# Side-chain choices in a minibinder for an anti-sigma factor antagonist

The target is an anti-sigma factor antagonist, or possibly one domain of it, and the binder is a 73-residue miniprotein.

Target sequence: MFEVAVVDTGETVLLRVCGELDICTAAQLDQVLAPLLSRPCELDLGEVSFTDSTGVNLLIRLQRRAASQGGTLRLVAVTRPVLRVLEITGTAGVLLLGPEPPSTRPGADPV

Starting binder sequence: QYIFLESSFSGEEKEILKKLRKKHRPELKRFHEDEKLDTESLFQYLRKNEPGLSEDFSLRAAYFFLPGPEFNQ

The site includes a target loop with acidic E20 and D22 beside nonpolar I23 and C24, and another running from S49 through F50 to D52. Target helices supply the surfaces from S53 to I60 and from R80 to V94.

Every structure here is modeled, and every verdict on binding is predicted from those models rather than measured. Each step mutates the working design, the best binder so far.

## The acidic loop and the S53 helix

Q: Does R25M+F65L confer improved recognition of the target?

A: No, predicted recognition worsens, and the starting sequence remains the working design. Binder R25 forms a salt bridge with target E20, which neutral methionine cannot make, while binder F65 only grazes target F50, T51 and D52. The variant cannot be placed reliably, so the lost charge is a plausible but unproven cause.

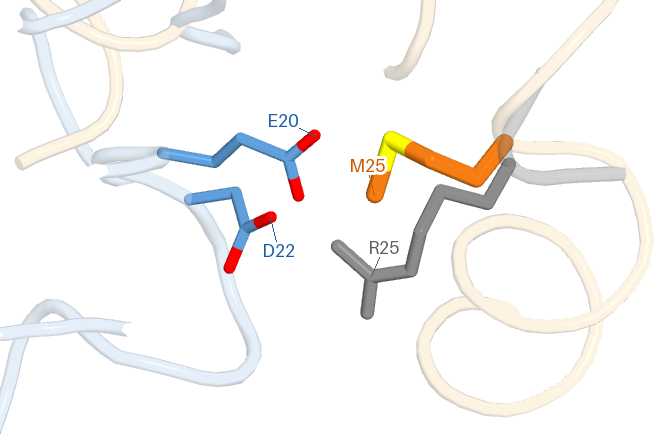
R25M overlaid on the earlier pose, with the old side chain gray, the new one orange, and target E20 and D22 blue. These views use one predicted model apiece and draw its polar contacts as dashes; the text goes by what most predictions agree on, which may be fewer bonds.

Q: Following E6S+P69T, how does the binder compare with the working design?

A: It is predicted to bind comparably, and neither mutation is kept. Binder E6 rests against target T54, whereas serine touches target S53 and hydrogen-bonds to N57, perhaps an even trade. Binder position 69 merely brushes target I88 either way.

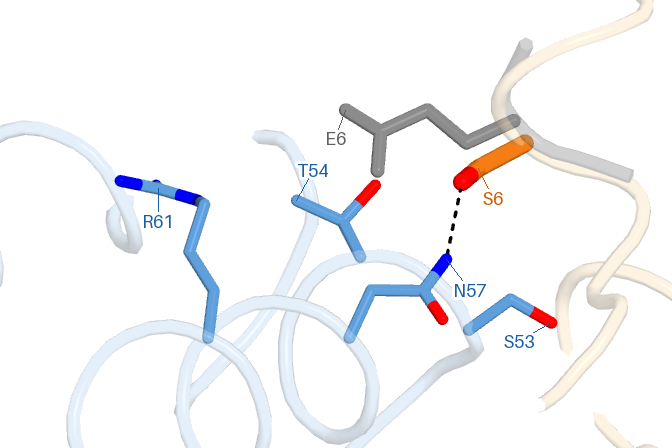
E6S beside target S53, T54 and N57.

## Between target F50 and V85

Q: Would H32Q make the binder better?

A: Probably, yes: the predicted gain is large, and Q32 joins the working design. Like histidine, glutamine contacts target F50 and V85, hydrogen-bonds to the T51 backbone, and bonds to R84 through its own backbone. It also reaches target P81, as binder E33 now does. The flexible amide may satisfy the target backbone while fitting more easily than a rigid ring.

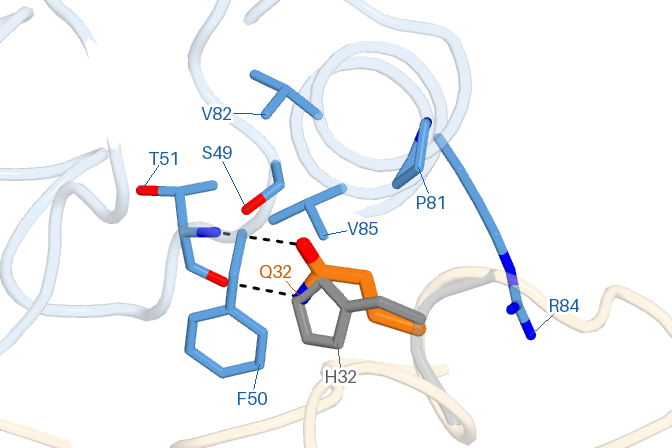
H32Q among target F50, T51, P81, R84 and V85.

Q: How would Q32W change the binder's engagement with the target?

A: It greatly weakens predicted engagement, so Q32 stays. No dependable model of the complex emerges. Tryptophan is probably too bulky for the space between target F50 and V85, and poorly shaped to reproduce the hydrogen bond to T51.

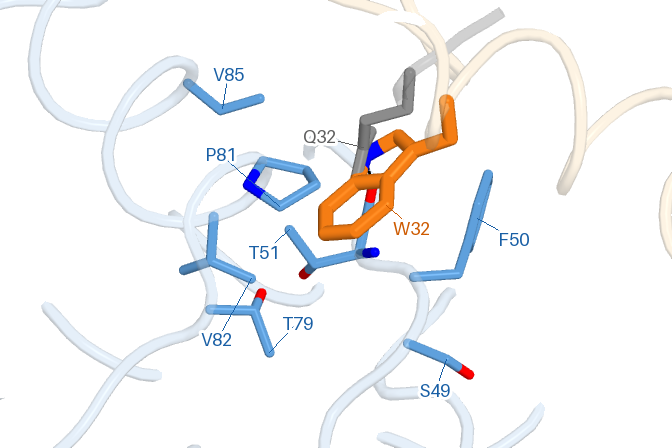
Q32W near target F50, T51, P81 and V85.

Q: Does Q32P improve recognition of the target?

A: No, predicted recognition worsens sharply, and Q32 again stays. Proline retains contact with target F50 and P81 and the backbone bond to R84, but loses V85 and the hydrogen bond to T51. Those losses likely matter, and proline may also distort the binder's first helix.

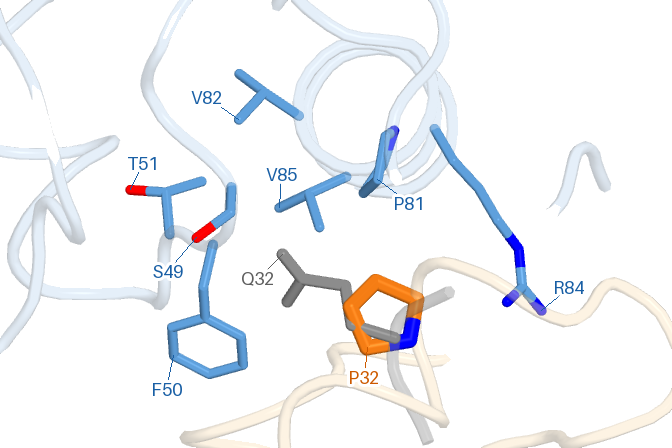
Q32P with target F50, T51, P81, R84 and V85.

## Target R84 and the loops around D22 and D52

Q: Following L37E+F65D, how does binding compare with that of the working design?

A: It is predicted to be far worse, and the pair is dropped. Binder L37 bonds to target R84 through its backbone, and binder F65 lightly touches target F50, T51 and D52. The variant has no trustworthy placement. Aspartate could repel target D52, or the new charges could disrupt the binder's own hydrophobic packing.

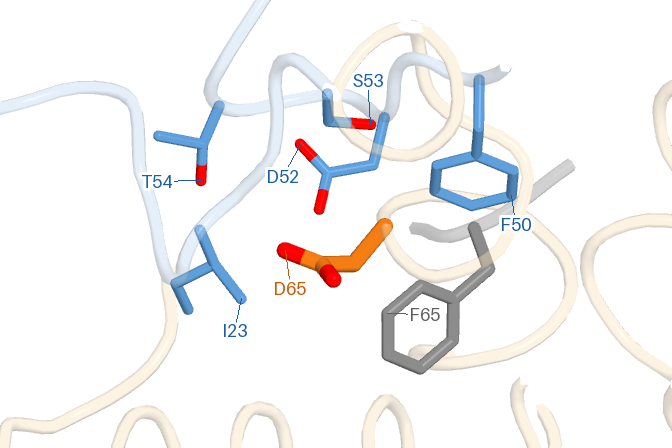
F65D overlaid on the earlier pose, near target F50, D52 and S53.

Q: Would R21L+L66F make the binder better?

A: Probably, yes. Predicted binding improves, and both mutations are carried forward. Binder L21 gives up arginine's salt bridges to target E20 and D22 but still lies against D22, C24 and F50. Other binder residues take up the charges: R25 now also pairs with target D22, and K29 pairs with target E20 and touches F50. Binder L17 loses contact with target I23.

Meanwhile, binder L66 only skims target R84, whereas F66 settles against R84, V85 and I88. The larger ring plausibly covers this mostly nonpolar patch better, although the step cannot divide the credit between the mutations.

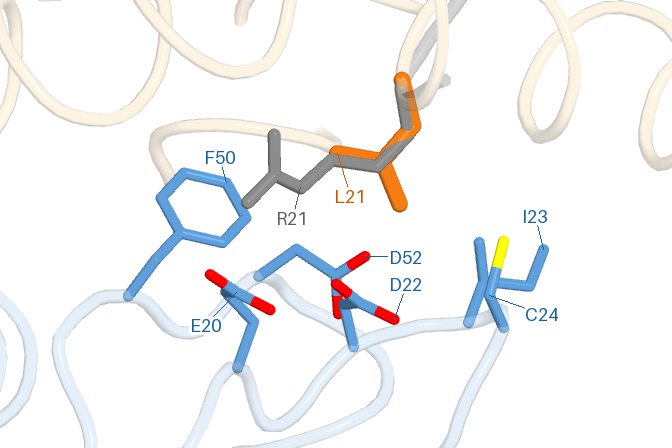
R21L beside target E20, D22, C24 and F50.

Q: How would E6R+R25L change engagement with the target?

A: Predicted engagement becomes much weaker, and the working design stands. Binder E6 hydrogen-bonds to target T54, and binder R25 bridges to target E20 and D22. Leucine cannot pair with those acids, and an arginine at binder position 6 might be repelled by target R61. Without a reliable model of the variant, both explanations remain inferences.

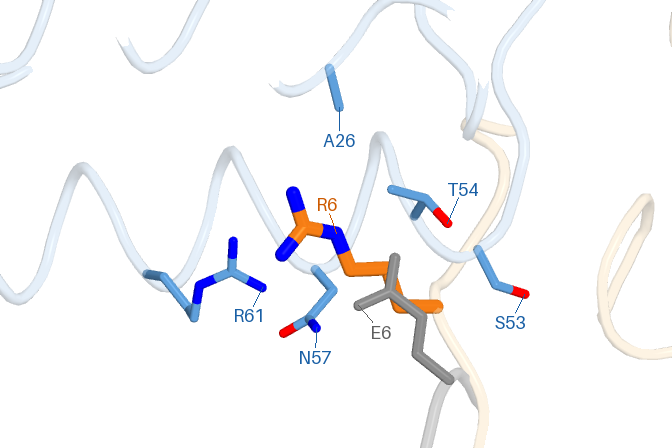
E6R overlaid on the earlier pose, near target T54, N57 and R61.

## Target F50 and the patch around V56

Q: Does L28V+F71Y confer improved recognition?

A: No, predicted recognition worsens, and neither is kept. Valine still touches target F50, as binder L28 does. Binder F71 lies against target V56, T89 and T91, but tyrosine holds no lasting contact, perhaps because its hydroxyl is hard to accommodate there. Binder N72 gains target T89, while binder L21 and F64 lose target C24 and D52, respectively. Either mutation could contribute.

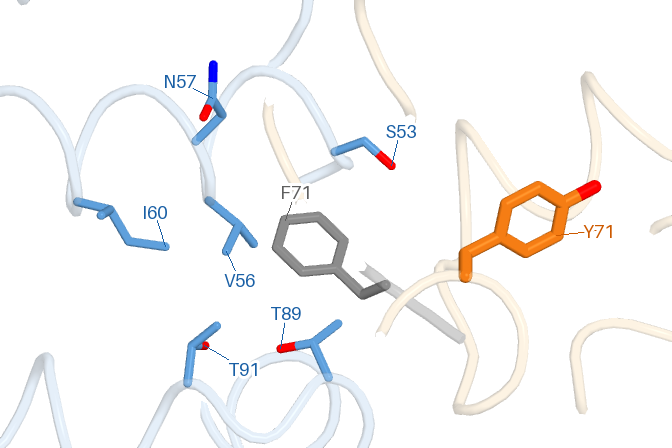
F71Y near target V56, I60, T89 and T91.

Q: Following L5N+L28Y, how does the binder compare with the working design?

A: It is expected to bind comparably, so nothing is carried forward. Binder position 5 scarcely meets target N57 with either residue, and Y28 sits against target F50 as leucine does. Binder P67 gains target D52, while binder K22 and F66 lose target C24 and R84, respectively. Position 28 appears to have room for a ring, with no evident benefit.

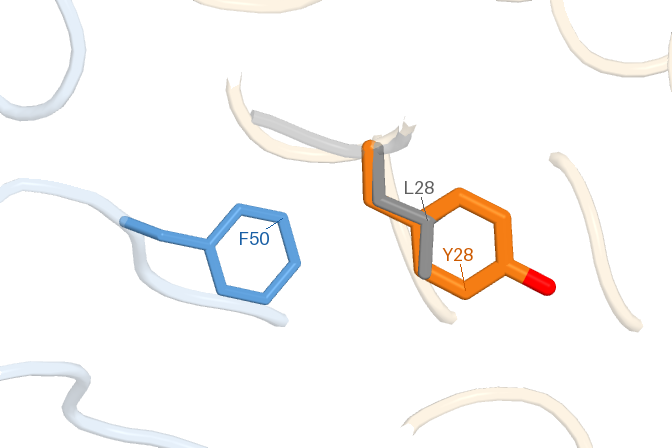
L28Y against target F50.

## Target I23 and C24

Q: Would K18V+D34E make the binder better?

A: Probably not; it is predicted to be worse and is set aside. Binder position 18 still touches target I23 and C24, and position 34 keeps its backbone bond to target R84. Binder I3 and E35 even add backbone bonds to target N57 and R84, respectively. The contacts do not explain the decline.

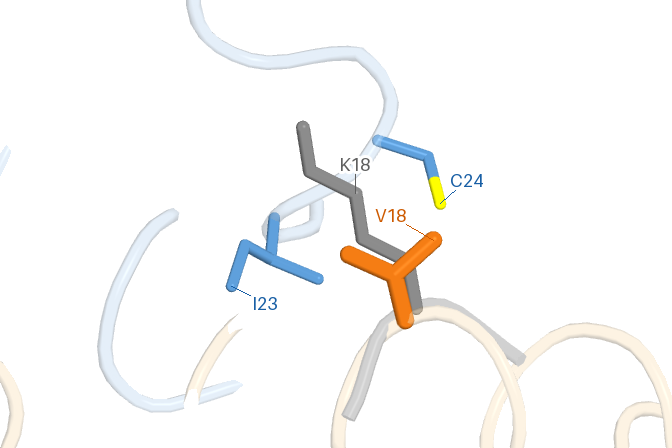
K18V beside target I23 and C24.

Q: How would K18I+Q73S change engagement with the target?

A: It weakens predicted engagement, so the pair is not kept. Isoleucine preserves lysine's contacts with target I23 and C24, and binder position 73 has no stable contact before or after. However, binder K22 loses target C24, and binder F71 loses target V56 and T89. Valine and isoleucine both branch near the backbone and suit helices less well than lysine, which might explain both results at position 18, though neither is tested alone.

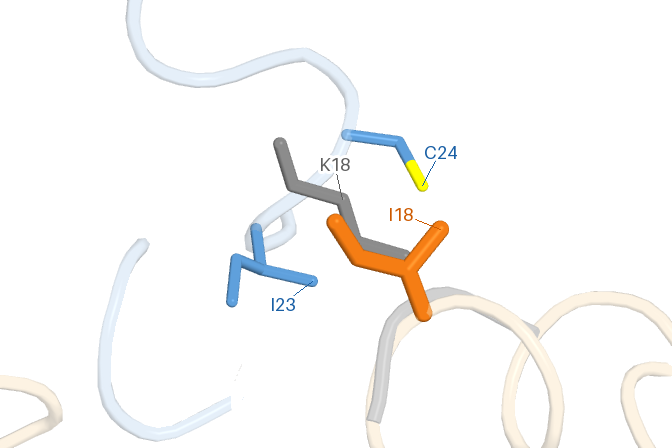
K18I beside target I23 and C24.

## The F50 loop and its neighbors

Q: Does E6D+L28R improve recognition of the target?

A: No, predicted recognition is far worse, and the working design is unchanged. The variant finds no convincing position on the target. Aspartate may be too short to preserve binder E6's hydrogen bond to target T54, while arginine puts a charge where binder L28 offers target F50 a nonpolar surface.

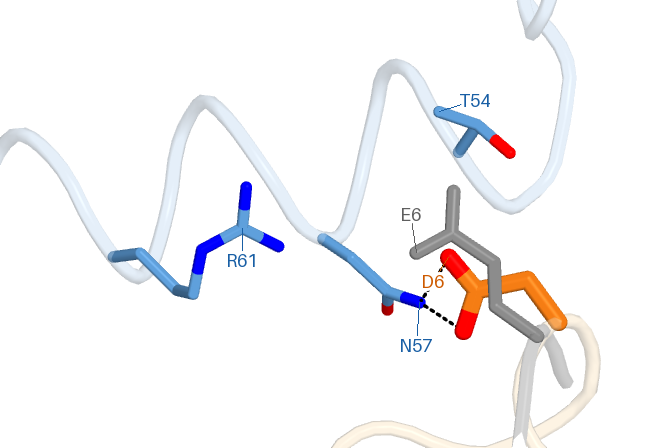
E6D near target T54, N57 and R61.

Q: Following K22F+F65W, how does the binder compare with the working design?

A: It is predicted to bind much worse, and both are dropped. Binder K22 touches target C24, whereas phenylalanine makes no consistent contact. Binder W65 meets target F50 more fully than F65 does, but binder L21 loses target C24 and binder P69 loses target I88. The added bulk may shift neighboring parts of the interface.

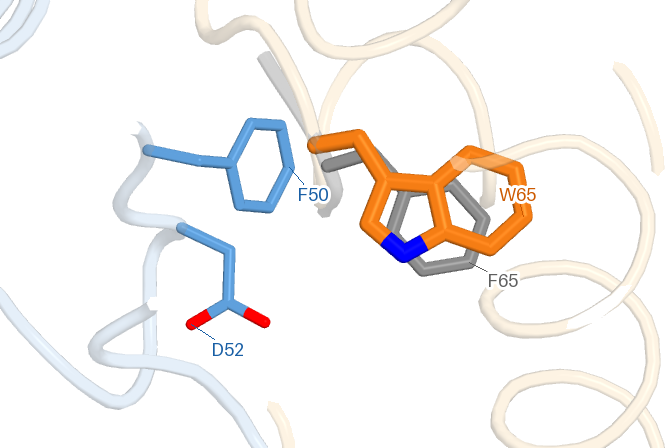
F65W beside target F50 and D52.

Q: Would K22W+Q32I make the binder better?

A: Probably not; the prediction is far worse, so binder K22 and Q32 stay. The modeled complex is too uncertain to show new contacts. Isoleucine cannot supply glutamine's side-chain hydrogen bond to target T51, consistent with the other results at position 32, though tryptophan may also fit poorly beside target C24.

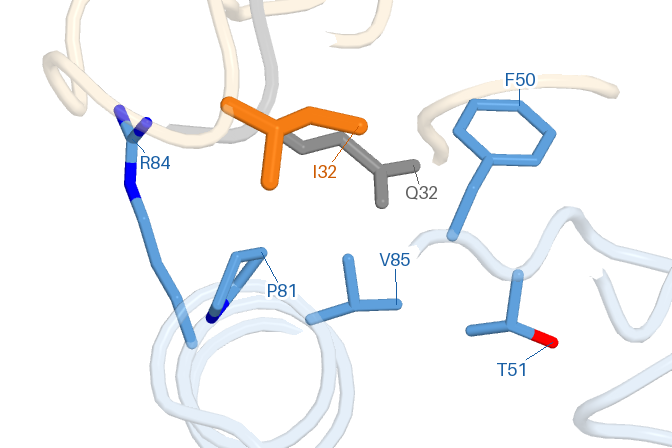
Q32I overlaid on the earlier pose, among target F50, T51, R84 and V85.

## The target helices around N57 and I88

Q: How would F4D+S41D change engagement with the target?

A: It strengthens predicted engagement, and both enter the working design. Neither original residue has a steady target contact; afterward, binder D4 just brushes target N57 and binder D41 still has none. Elsewhere, binder Y2 gains target T91, binder P67 gains target S53, binder E6 shifts its packing from target T54 to I23, and binder K22 loses target C24. Direct contacts explain little, so the benefit may arise through the binder's conformation or overall charge.

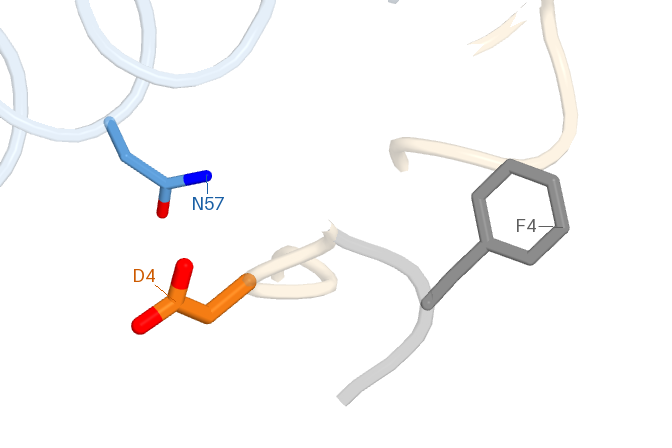
F4D near target N57, with the old binder overlaid on the new pose.

Q: Does F66V confer improved recognition of the target?

A: No, predicted recognition worsens greatly, and F66 stays. The ring lies against target R84, V85 and I88, while valine keeps none of these contacts, probably for lack of reach. Binder F31 loses its backbone bond to target R84, and binder L5 and E6 lose target S53 and I23, respectively. New contacts from binder Y2 to target S53, V56 and N57 do not compensate. This single mutation shows that position 66 matters in its own right.

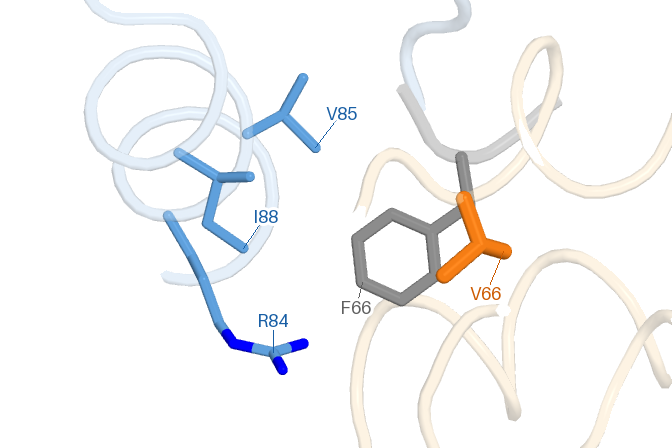
F66V beside target R84, V85 and I88.

## The whole interface

The best design carries H32Q, R21L+L66F and F4D+S41D. It is predicted to bind far better than the start, with a confidently modeled interface.

Final binder sequence: QYIDLESSFSGEEKEILKKLLKKHRPELKRFQEDEKLDTEDLFQYLRKNEPGLSEDFSLRAAYFFFPGPEFNQ

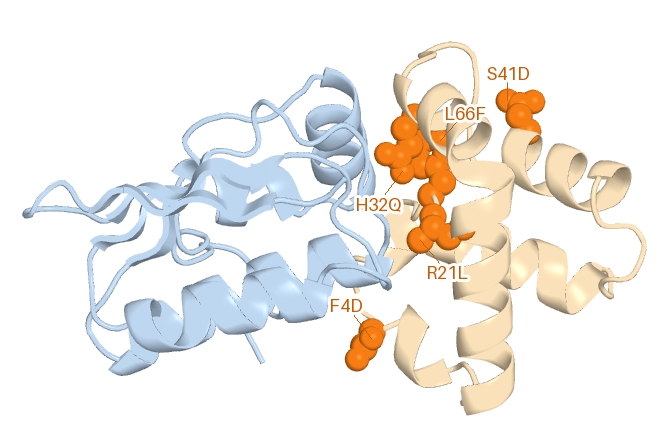
The final complex, with the target pale blue, the binder pale orange, and side chains that differ from the start as orange spheres.

The predictions most clearly favor glutamine at binder position 32, bonding to the target T51 backbone between F50 and V85, and phenylalanine at binder position 66, covering target R84, V85 and I88. Single mutations argue against histidine, tryptophan or proline at 32 and against valine at 66.

Paired mutations give more tentative guidance. The favored design meets the target's acidic loop with positive binder residues R25 and K29, with leucine alongside at 21. Binder position 28 appears to suit leucine or tyrosine against target F50, and position 71 phenylalanine near target V56. The predictions also favor keeping binder E6, K18, K22 and F65, and including D4 with D41. Backbone hydrogen bonds, from binder F64 to target S53 and from the end of the first helix and its following loop to target R84, complete the interface.

Variants tend to fare worse in the predictions when they remove the charge at binder position 25, add one at 28 or 65, place valine or isoleucine at 18, or put an aromatic ring at 22.